The starting design is an 87-residue minibinder that lays its first helix and a short strand against a DUF4123 domain-containing protein from Acinetobacter.

Target: MKNYYIIDLIHHKENEKILILYQHNQSVFQNSDSLFSTLSEYYLKDISPILCQVDKHDEIFISEFLDNKCESILFLQSSLSLSRLSQRLQNYMEFKTHDGRTGIIRLYDPRAFRNFNNMLKLKQKQNFWKDIFFIRGWDDINKNYYIEEHINNV

Starting design: MKKINFGFPFKDSDTIEEIAFVALLLAAPFVTDGLVERPKPGDDPREILERAKEILEEKLEEGDEDAEDALEVVDEALEIAEEREEE

A model of the two together, with the target as the first chain:
Amino acid sequence: MKNYYIIDLIHHKENEKILILYQHNQSVFQNSDSLFSTLSEYYLKDISPILCQVDKHDEIFISEFLDNKCESILFLQSSLSLSRLSQRLQNYMEFKTHDGRTGIIRLYDPRAFRNFNNMLKLKQKQNFWKDIFFIRGWDDINKNYYIEEHINNV
Amino acid sequence: MKKINFGFPFKDSDTIEEIAFVALLLAAPFVTDGLVERPKPGDDPREILERAKEILEEKLEEGDEDAEDALEVVDEALEIAEEREEE
């Protein structure tokens, strides 16, 4: 069982403490990947969402520093490796319209994640959630955390 | 002209459509259910930027301080769009 944060770097520039933590504590973020890394937007990696594997000690430290920016993060618990989880998430980050245009689904944004999850058809939802146990995001309306999960052992 | 230091350095080679896309990425949590179309010929990048500005201004009025930094980037993007229209 592994713990992950997605930290949206678009908000990091507004909070130098998060950037210092990322740069200073290599053991916390030593194992990380940009969720734009397979997308044409990779030239924007410095403002991209990053997927970070964290351990138990780092989780406590991160939660104490991220409470002021909880809208910028998602928490995930998964048995997937970093590279497999990153690839899984990136596979769901693009959409195509019926006229052939493409775009980005900001599934990593806690304000958008539940809408993304609700758009998934049953088979897509089973594939997305496979080996992902739960996702926690901030609910800005209720000022509380929500938890999303799916039964993957059907 | 002062560049905004918020992690969105606009390059001279960036098109107005690309600049508007980055601004919409900032605003997307508030506006588009998280769906952001890539730029296309025929987009009105000023309209996109102005919509993002309005939403960010509303969030700032509501006390969401994160909107202030994003609004500065959107305002810089609007300045660039204005300058390029006058070329």
């Amino acid at each position: 069982m592994k713990n992950y944060y997605i930290i949206d770097l678009i908000h990091h520039k507004e909070n130098e403490k998060i950037l210092i933590l990322y740069q200073h504590n290599q053991s916390v973020f030593q194992n990380s990947d940009s969720l734009f890394s397979t997308l044409s937007e990779y030239y924007l990696k410095d403002i991209s969402p990053i997927l970070c594997q964290v351990d138990k000690h780092d989780e406590i430290f991160i939660s104490e520093f991220l409470d002021n920016k909880c809208e910028s993060i998602l928490f995930l618990q998964s048995s997937l490796s970093l590279s497999r989880l990153s690839q899984r998430l990136q596979n769901y980050m693009e959409f195509k319209t019926h006229d052939g245009r493409t775009g980005i689904i900001r599934l990593y944004d806690p304000r958008a994640f539940r809408n993304f999850n609700n758009m998934l058809k049953l088979k897509q939802k089973q594939n997305f959630w496979k080996d992902i146990f739960f996702i926690r995001g901030w609910d800005d309306i209720n000022k509380n955390y929500y938890i999303e999960e799916h039964i993957n052992n059907v | 002209m002062k560049k905004i230091n918020f992690g969105f350095p606009f390059k001279d080679s960036d098109t107005i459509e690309e600049i508007a896309f980055v601004a919409l990425l900032l605003a997307a949590p508030f506006v588009t259910d998280g769906l952001v179309e890539r730029p296309k010929p025929g987009d009105d990048p000023r309209e996109i930027l102005e919509r993002a500005k309005e939403i960010l201004e509303e969030k700032l009025e509501e006390g969401d301080e994160d909107a202030e930094d994003a609004l500065e980037v959107v305002d810089e993007a609007l300045e660039i769009a204005e300058e390029r229209e006058e070329e």

All structures and effects described here come from a structural model and remain unverified predictions. The binder's helix rests on the target's I10, E41, L44 and R111. Binder positions 34 to 38 make backbone hydrogen bonds with the target's R106, I104 and T102, while binder R38 forms salt bridges with target E41 and E94.

Problem: What follows from G to L at position 34 and K to R at position 40? G34 offers only a backbone hydrogen bond to target R106; K40 lies against target R101.

Solution: The variant ranks higher and becomes the running best. L34 keeps the bond and packs against the target's I105, A112, F116 and M119, while R40 sits much as lysine did. Covering that hydrophobic patch is the likely gain, though the edits come together.

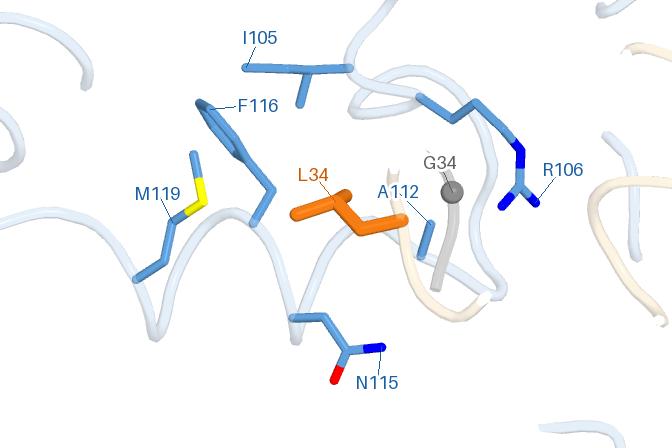
G to L at position 34 near target I105, A112, F116 and M119, with the old side chain gray, the new orange and target residues blue. Dashes in these pictures mark polar contacts in a single prediction; the discussion ignores those that don't recur across predictions.

Problem: What about V to Y at position 22 and L to K at position 35? Helix residue V22 touches target L44 and I47; strand residue L35 touches target F95 and I105.

Solution: The ranking holds level, so the running best stays. Y22 keeps both partners, and K35 keeps only F95, suggesting that the I105 contact is dispensable here.

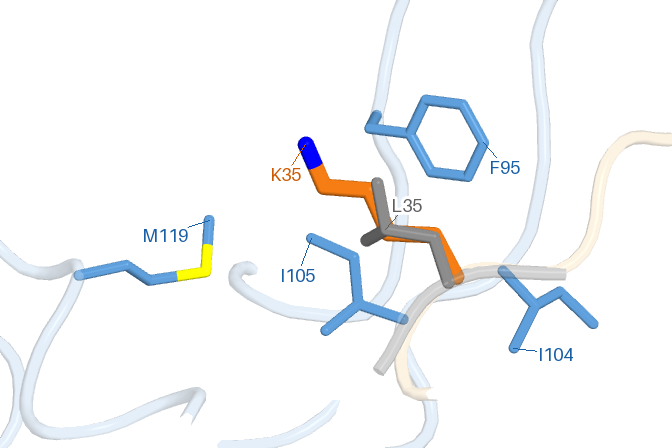
L to K at position 35, beside target F95 and I105.

Problem: How do two loop edits fare, F to H at position 6 and T to W at position 32? F6 grazes target K13 and E14, and T32 grazes target R106.

Solution: They are predicted to improve binding, and both carry forward. H6 packs against K13, and W32 reaches the target's R111, D140 and I141. Either added contact could be responsible.

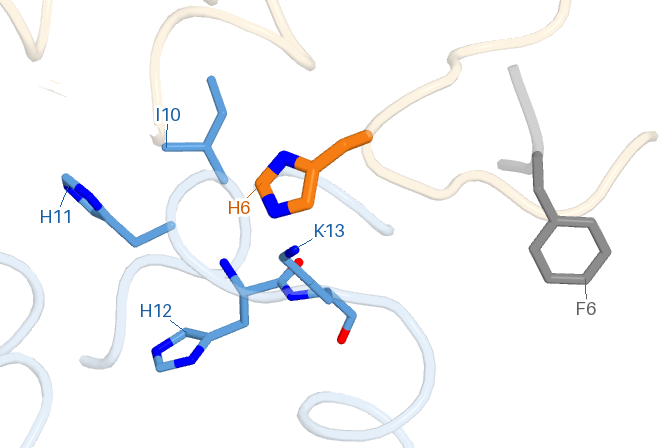
F to H at position 6 near target K13, with the old binder laid onto the new pose.

Problem: What comes of P to E at position 29 and R to M at position 38? Helix residue P29 contacts target H11, R106 and R111. R38 bridges to target E41 and E94 and hydrogen-bonds to T102.

Solution: This variant ranks far lower, and the model cannot place it confidently. Methionine cannot form salt bridges, a plausible cause, but the new charge at 29 may also hurt.

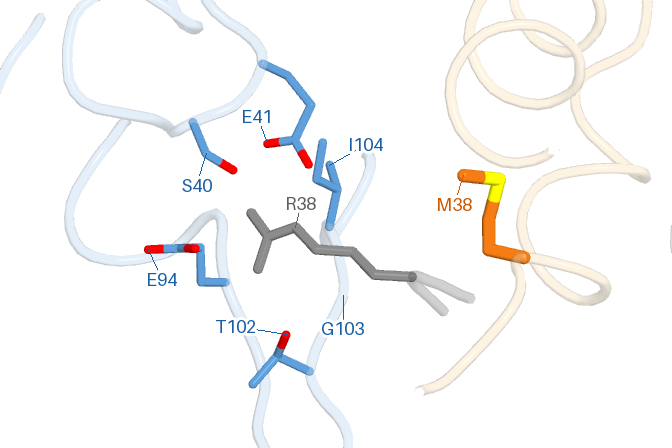
R to M at position 38 near target E41, E94 and T102, with the variant laid onto the earlier pose.

Problem: What happens on reverting H to F at position 6 and L to G at position 34? H6 meets target K13, and L34 covers the patch around target F116.

Solution: Binding is predicted to be greatly impaired. The pose shifts, F6 only brushes K13, and G34 retains just its backbone bond. Uncovering the patch probably matters most, although neither edit is isolated.

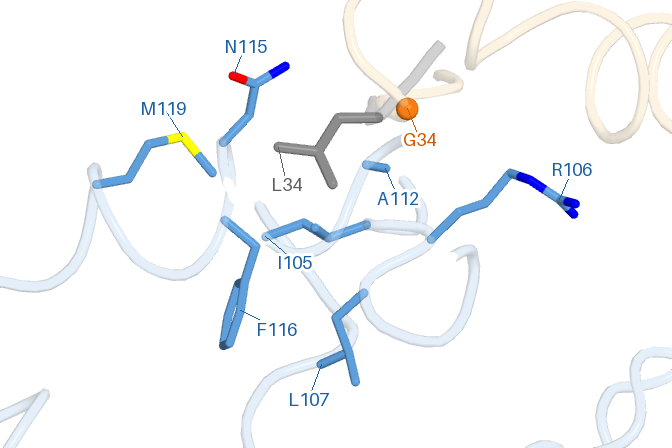
L to G at position 34, facing target I105, A112, F116 and M119.

Problem: Where do F to M at position 21, V to T at position 31 and D to S at position 33 lead? F21 touches target E41 and I104, V31 has no steady partner, and D33 has a backbone hydrogen bond with target R106.

Solution: The rank is essentially unchanged, and none is kept. M21 and S33 preserve those contacts and T31 stays free, so these substitutions appear tolerated.

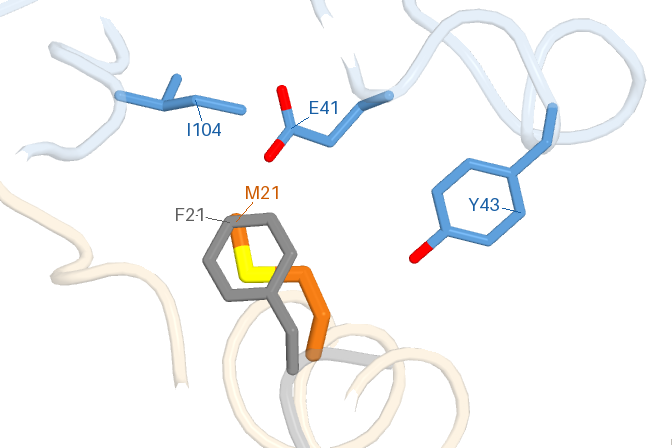
F to M at position 21, beside target E41 and I104.

Problem: What of K to R at position 3, D to E at position 33 and R to K at position 40? K3 makes no lasting contact, while D33 bonds to target R106 and R40 leans on target R101.

Solution: Although every charge is conserved, the variant ranks much lower. R3 remains free, E33 loses the bond, and K40 leaves R101, just skimming target D99. Side-chain length and shape may therefore matter at 33 or 40.

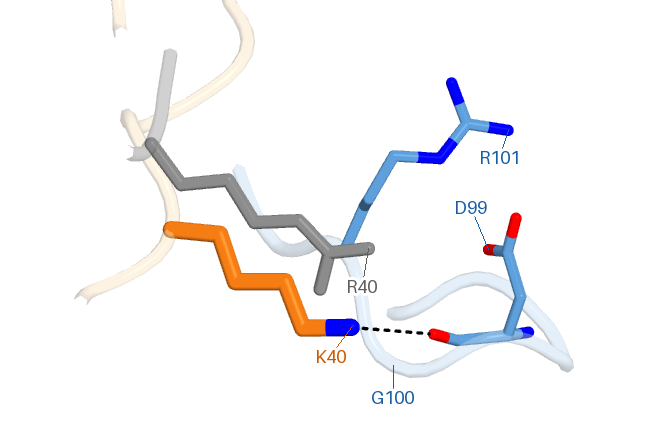
R to K at position 40, near target D99 and R101.

Problem: How does the strand take L to N at position 35 and E to L at position 37? L35 meets target F95 and I105; E37 touches F95 and forms a salt bridge with target R101.

Solution: The pair is predicted to impair binding severely. Both still touch F95, but the I105 contact and the salt bridge disappear. Since K35 gave up I105 without evident cost, the bridge is the stronger suspect.

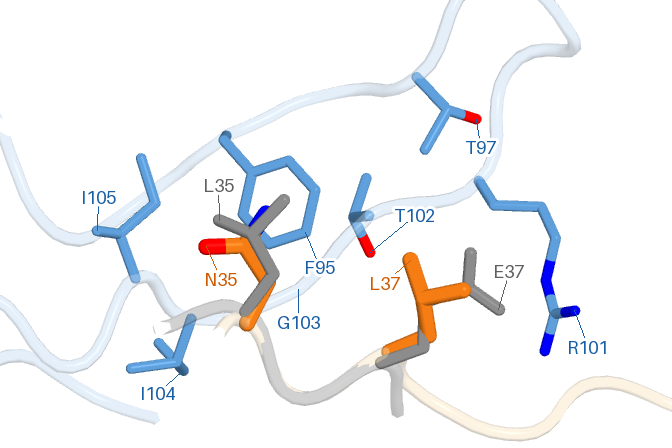
L to N at position 35 and E to L at position 37, near target F95, R101 and I105.

Problem: What results from H to K at position 6 and D to Y at position 33? The old residues contact target K13 and R106, respectively.

Solution: The design ranks far lower. K6 loses touch with K13, perhaps through repulsion between the lysines. Y33 keeps the backbone bond, so the contacts reveal no cost from its bulk, though one is possible.

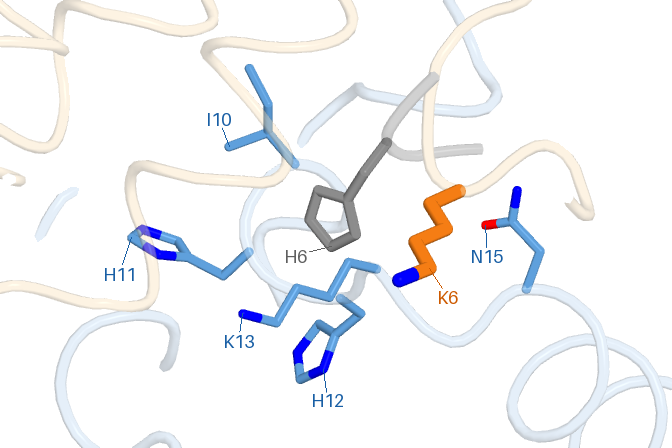
H to K at position 6, near target H11 and K13.

Problem: How about E to Q at position 18, R to E at position 38 and D to Y at position 69? E18 brushes target Y43, R38 pairs with target E41 and E94, and D69 pairs with target K13.

Solution: A large impairment of binding is predicted, and no reliable pose emerges. E38 would put a negative charge beside two glutamates, and Y69 forfeits another salt bridge. Both variants lacking R38 lose their pose, which implicates that arginine without proving its role.

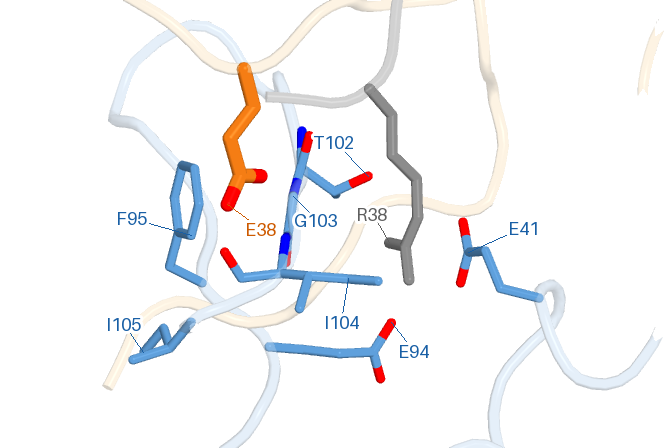
R to E at position 38 near target E41 and E94, with the variant laid onto the earlier pose.

Problem: What do H to L at position 6 and F to M at position 21 bring? H6 rests on target K13, and F21 on target E41 and I104.

Solution: This variant ranks alongside the running best, which stands. Both replacements keep these partners, so neither site seems to need a ring.

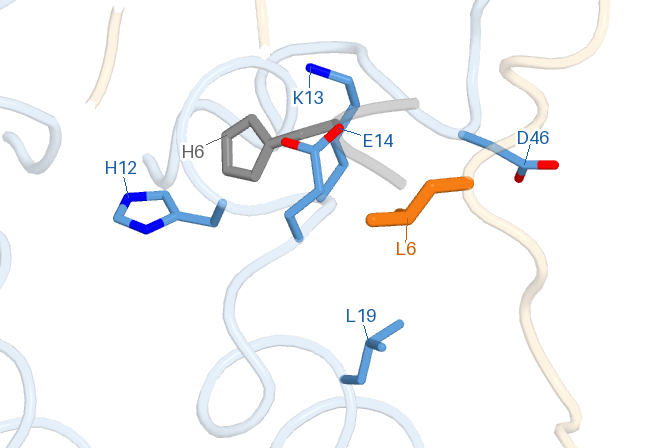
H to L at position 6 near target K13, with the old binder laid onto the new pose.

Problem: How does the helix respond to F to N at position 21 and V to W at position 22? F21 packs against target E41 and I104, and V22 against target L44.

Solution: The variant ranks much lower. N21 hydrogen-bonds to E41 but gives up I104. W22 reaches target L44 and I47, while binder F8 loses I47. Lost hydrophobic packing at 21 or crowding by tryptophan could explain the drop.

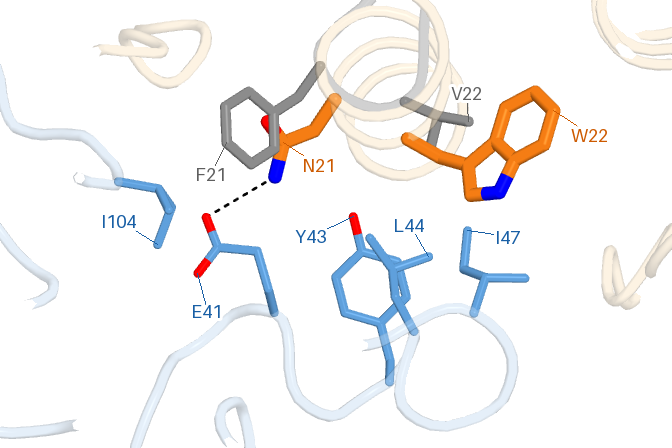
F to N at position 21 and V to W at position 22, near target E41, L44, I47 and I104.

Problem: What follows from L to D at position 34 and E to A at position 37? L34 occupies the target's hydrophobic patch, and E37 pairs with target R101.

Solution: The model predicts badly impaired binding, with a shifted pose. D34 hydrogen-bonds to target N115 but abandons I105, F116 and M119. A37 loses its salt bridge, and binder R38 loses target E94. A carboxylate probably suits this oily surface poorly, though both edits may contribute.

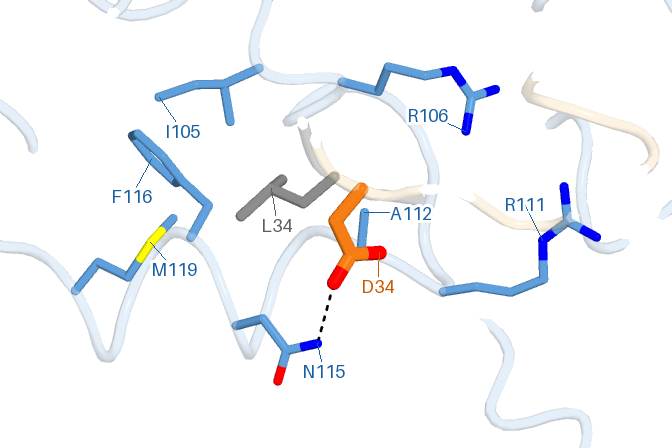
L to D at position 34, near target I105, N115, F116 and M119.

Problem: What about P to A at position 29, V to T at position 31 and W to G at position 32? P29 contacts target H11, R106 and R111, V31 has no regular partner, and W32 lies against target R111, D140 and I141.

Solution: The trio ranks higher and becomes the running best. A29 packs against target I10 and keeps the backbone bond to R111, while T31 and G32 touch the target only lightly. Binder A28 and F30 gain backbone hydrogen bonds to R106 and R111, respectively. Removing proline and bulk may let the helix end settle better; tryptophan is evidently not essential.

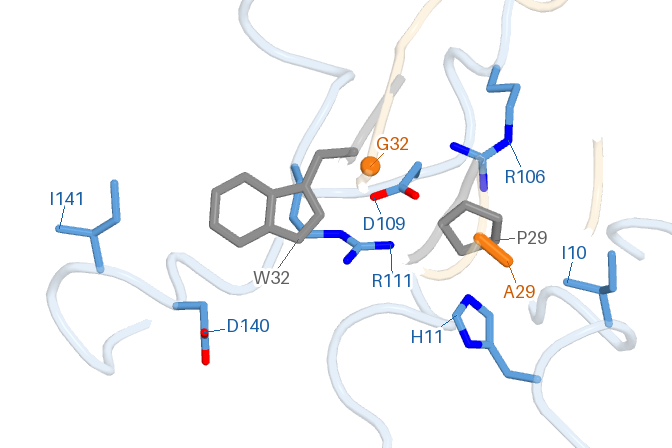
P to A at position 29 and W to G at position 32, near target I10, R106, R111 and I141.

Problem: How do E to M at position 18 and L to H at position 35 fare? E18 packs against target Y43, and L35 against target F95 and I105.

Solution: Predicted binding is about the same, so neither is adopted. M18 keeps Y43, and H35 keeps F95 while trading I105 for target M119. Position 35 again seems accommodating.

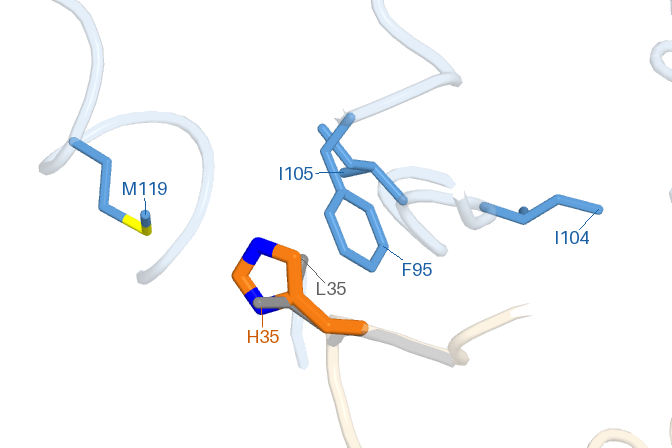
L to H at position 35, near target F95, I105 and M119.

The best design overall ranks far higher than the start and has a confidently predicted interface. It carries H6, A29, T31, G32, L34 and R40.

Final design: MKKINHGFPFKDSDTIEEIAFVALLLAAAFTGDLLVERPRPGDDPREILERAKEILEEKLEEGDEDAEDALEVVDEALEIAEEREEE

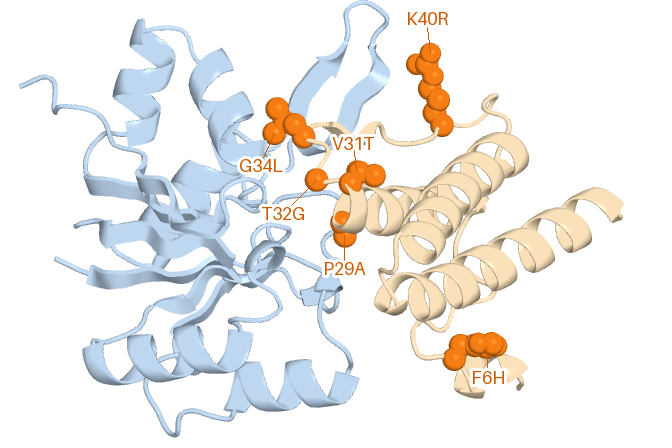
The final complex, with the target pale blue, the binder pale orange and side chains that differ from the start as orange spheres.

The predictions favor a binder whose strand pairs with the target's backbone at T102, I104 and R106. Along that stretch they favor leucine at 34 for the target's I105, A112 and F116, glutamate at 37 for its R101, and arginine at 38 for its E41 and E94. They also favor a sizeable hydrophobic residue at 21, an uncharged one such as histidine or leucine at 6, arginine at 40, and small residues at 29 and 32, where nearby backbone meets the target's arginines. Positions 18 and 35 allow some variety.

With the caveat that edits always come in groups, the predictions argue against glycine or aspartate at 34, removing the charges at 37 or 38, lysine at 6, side chains longer than aspartate at 33, and asparagine at 21 combined with tryptophan at 22.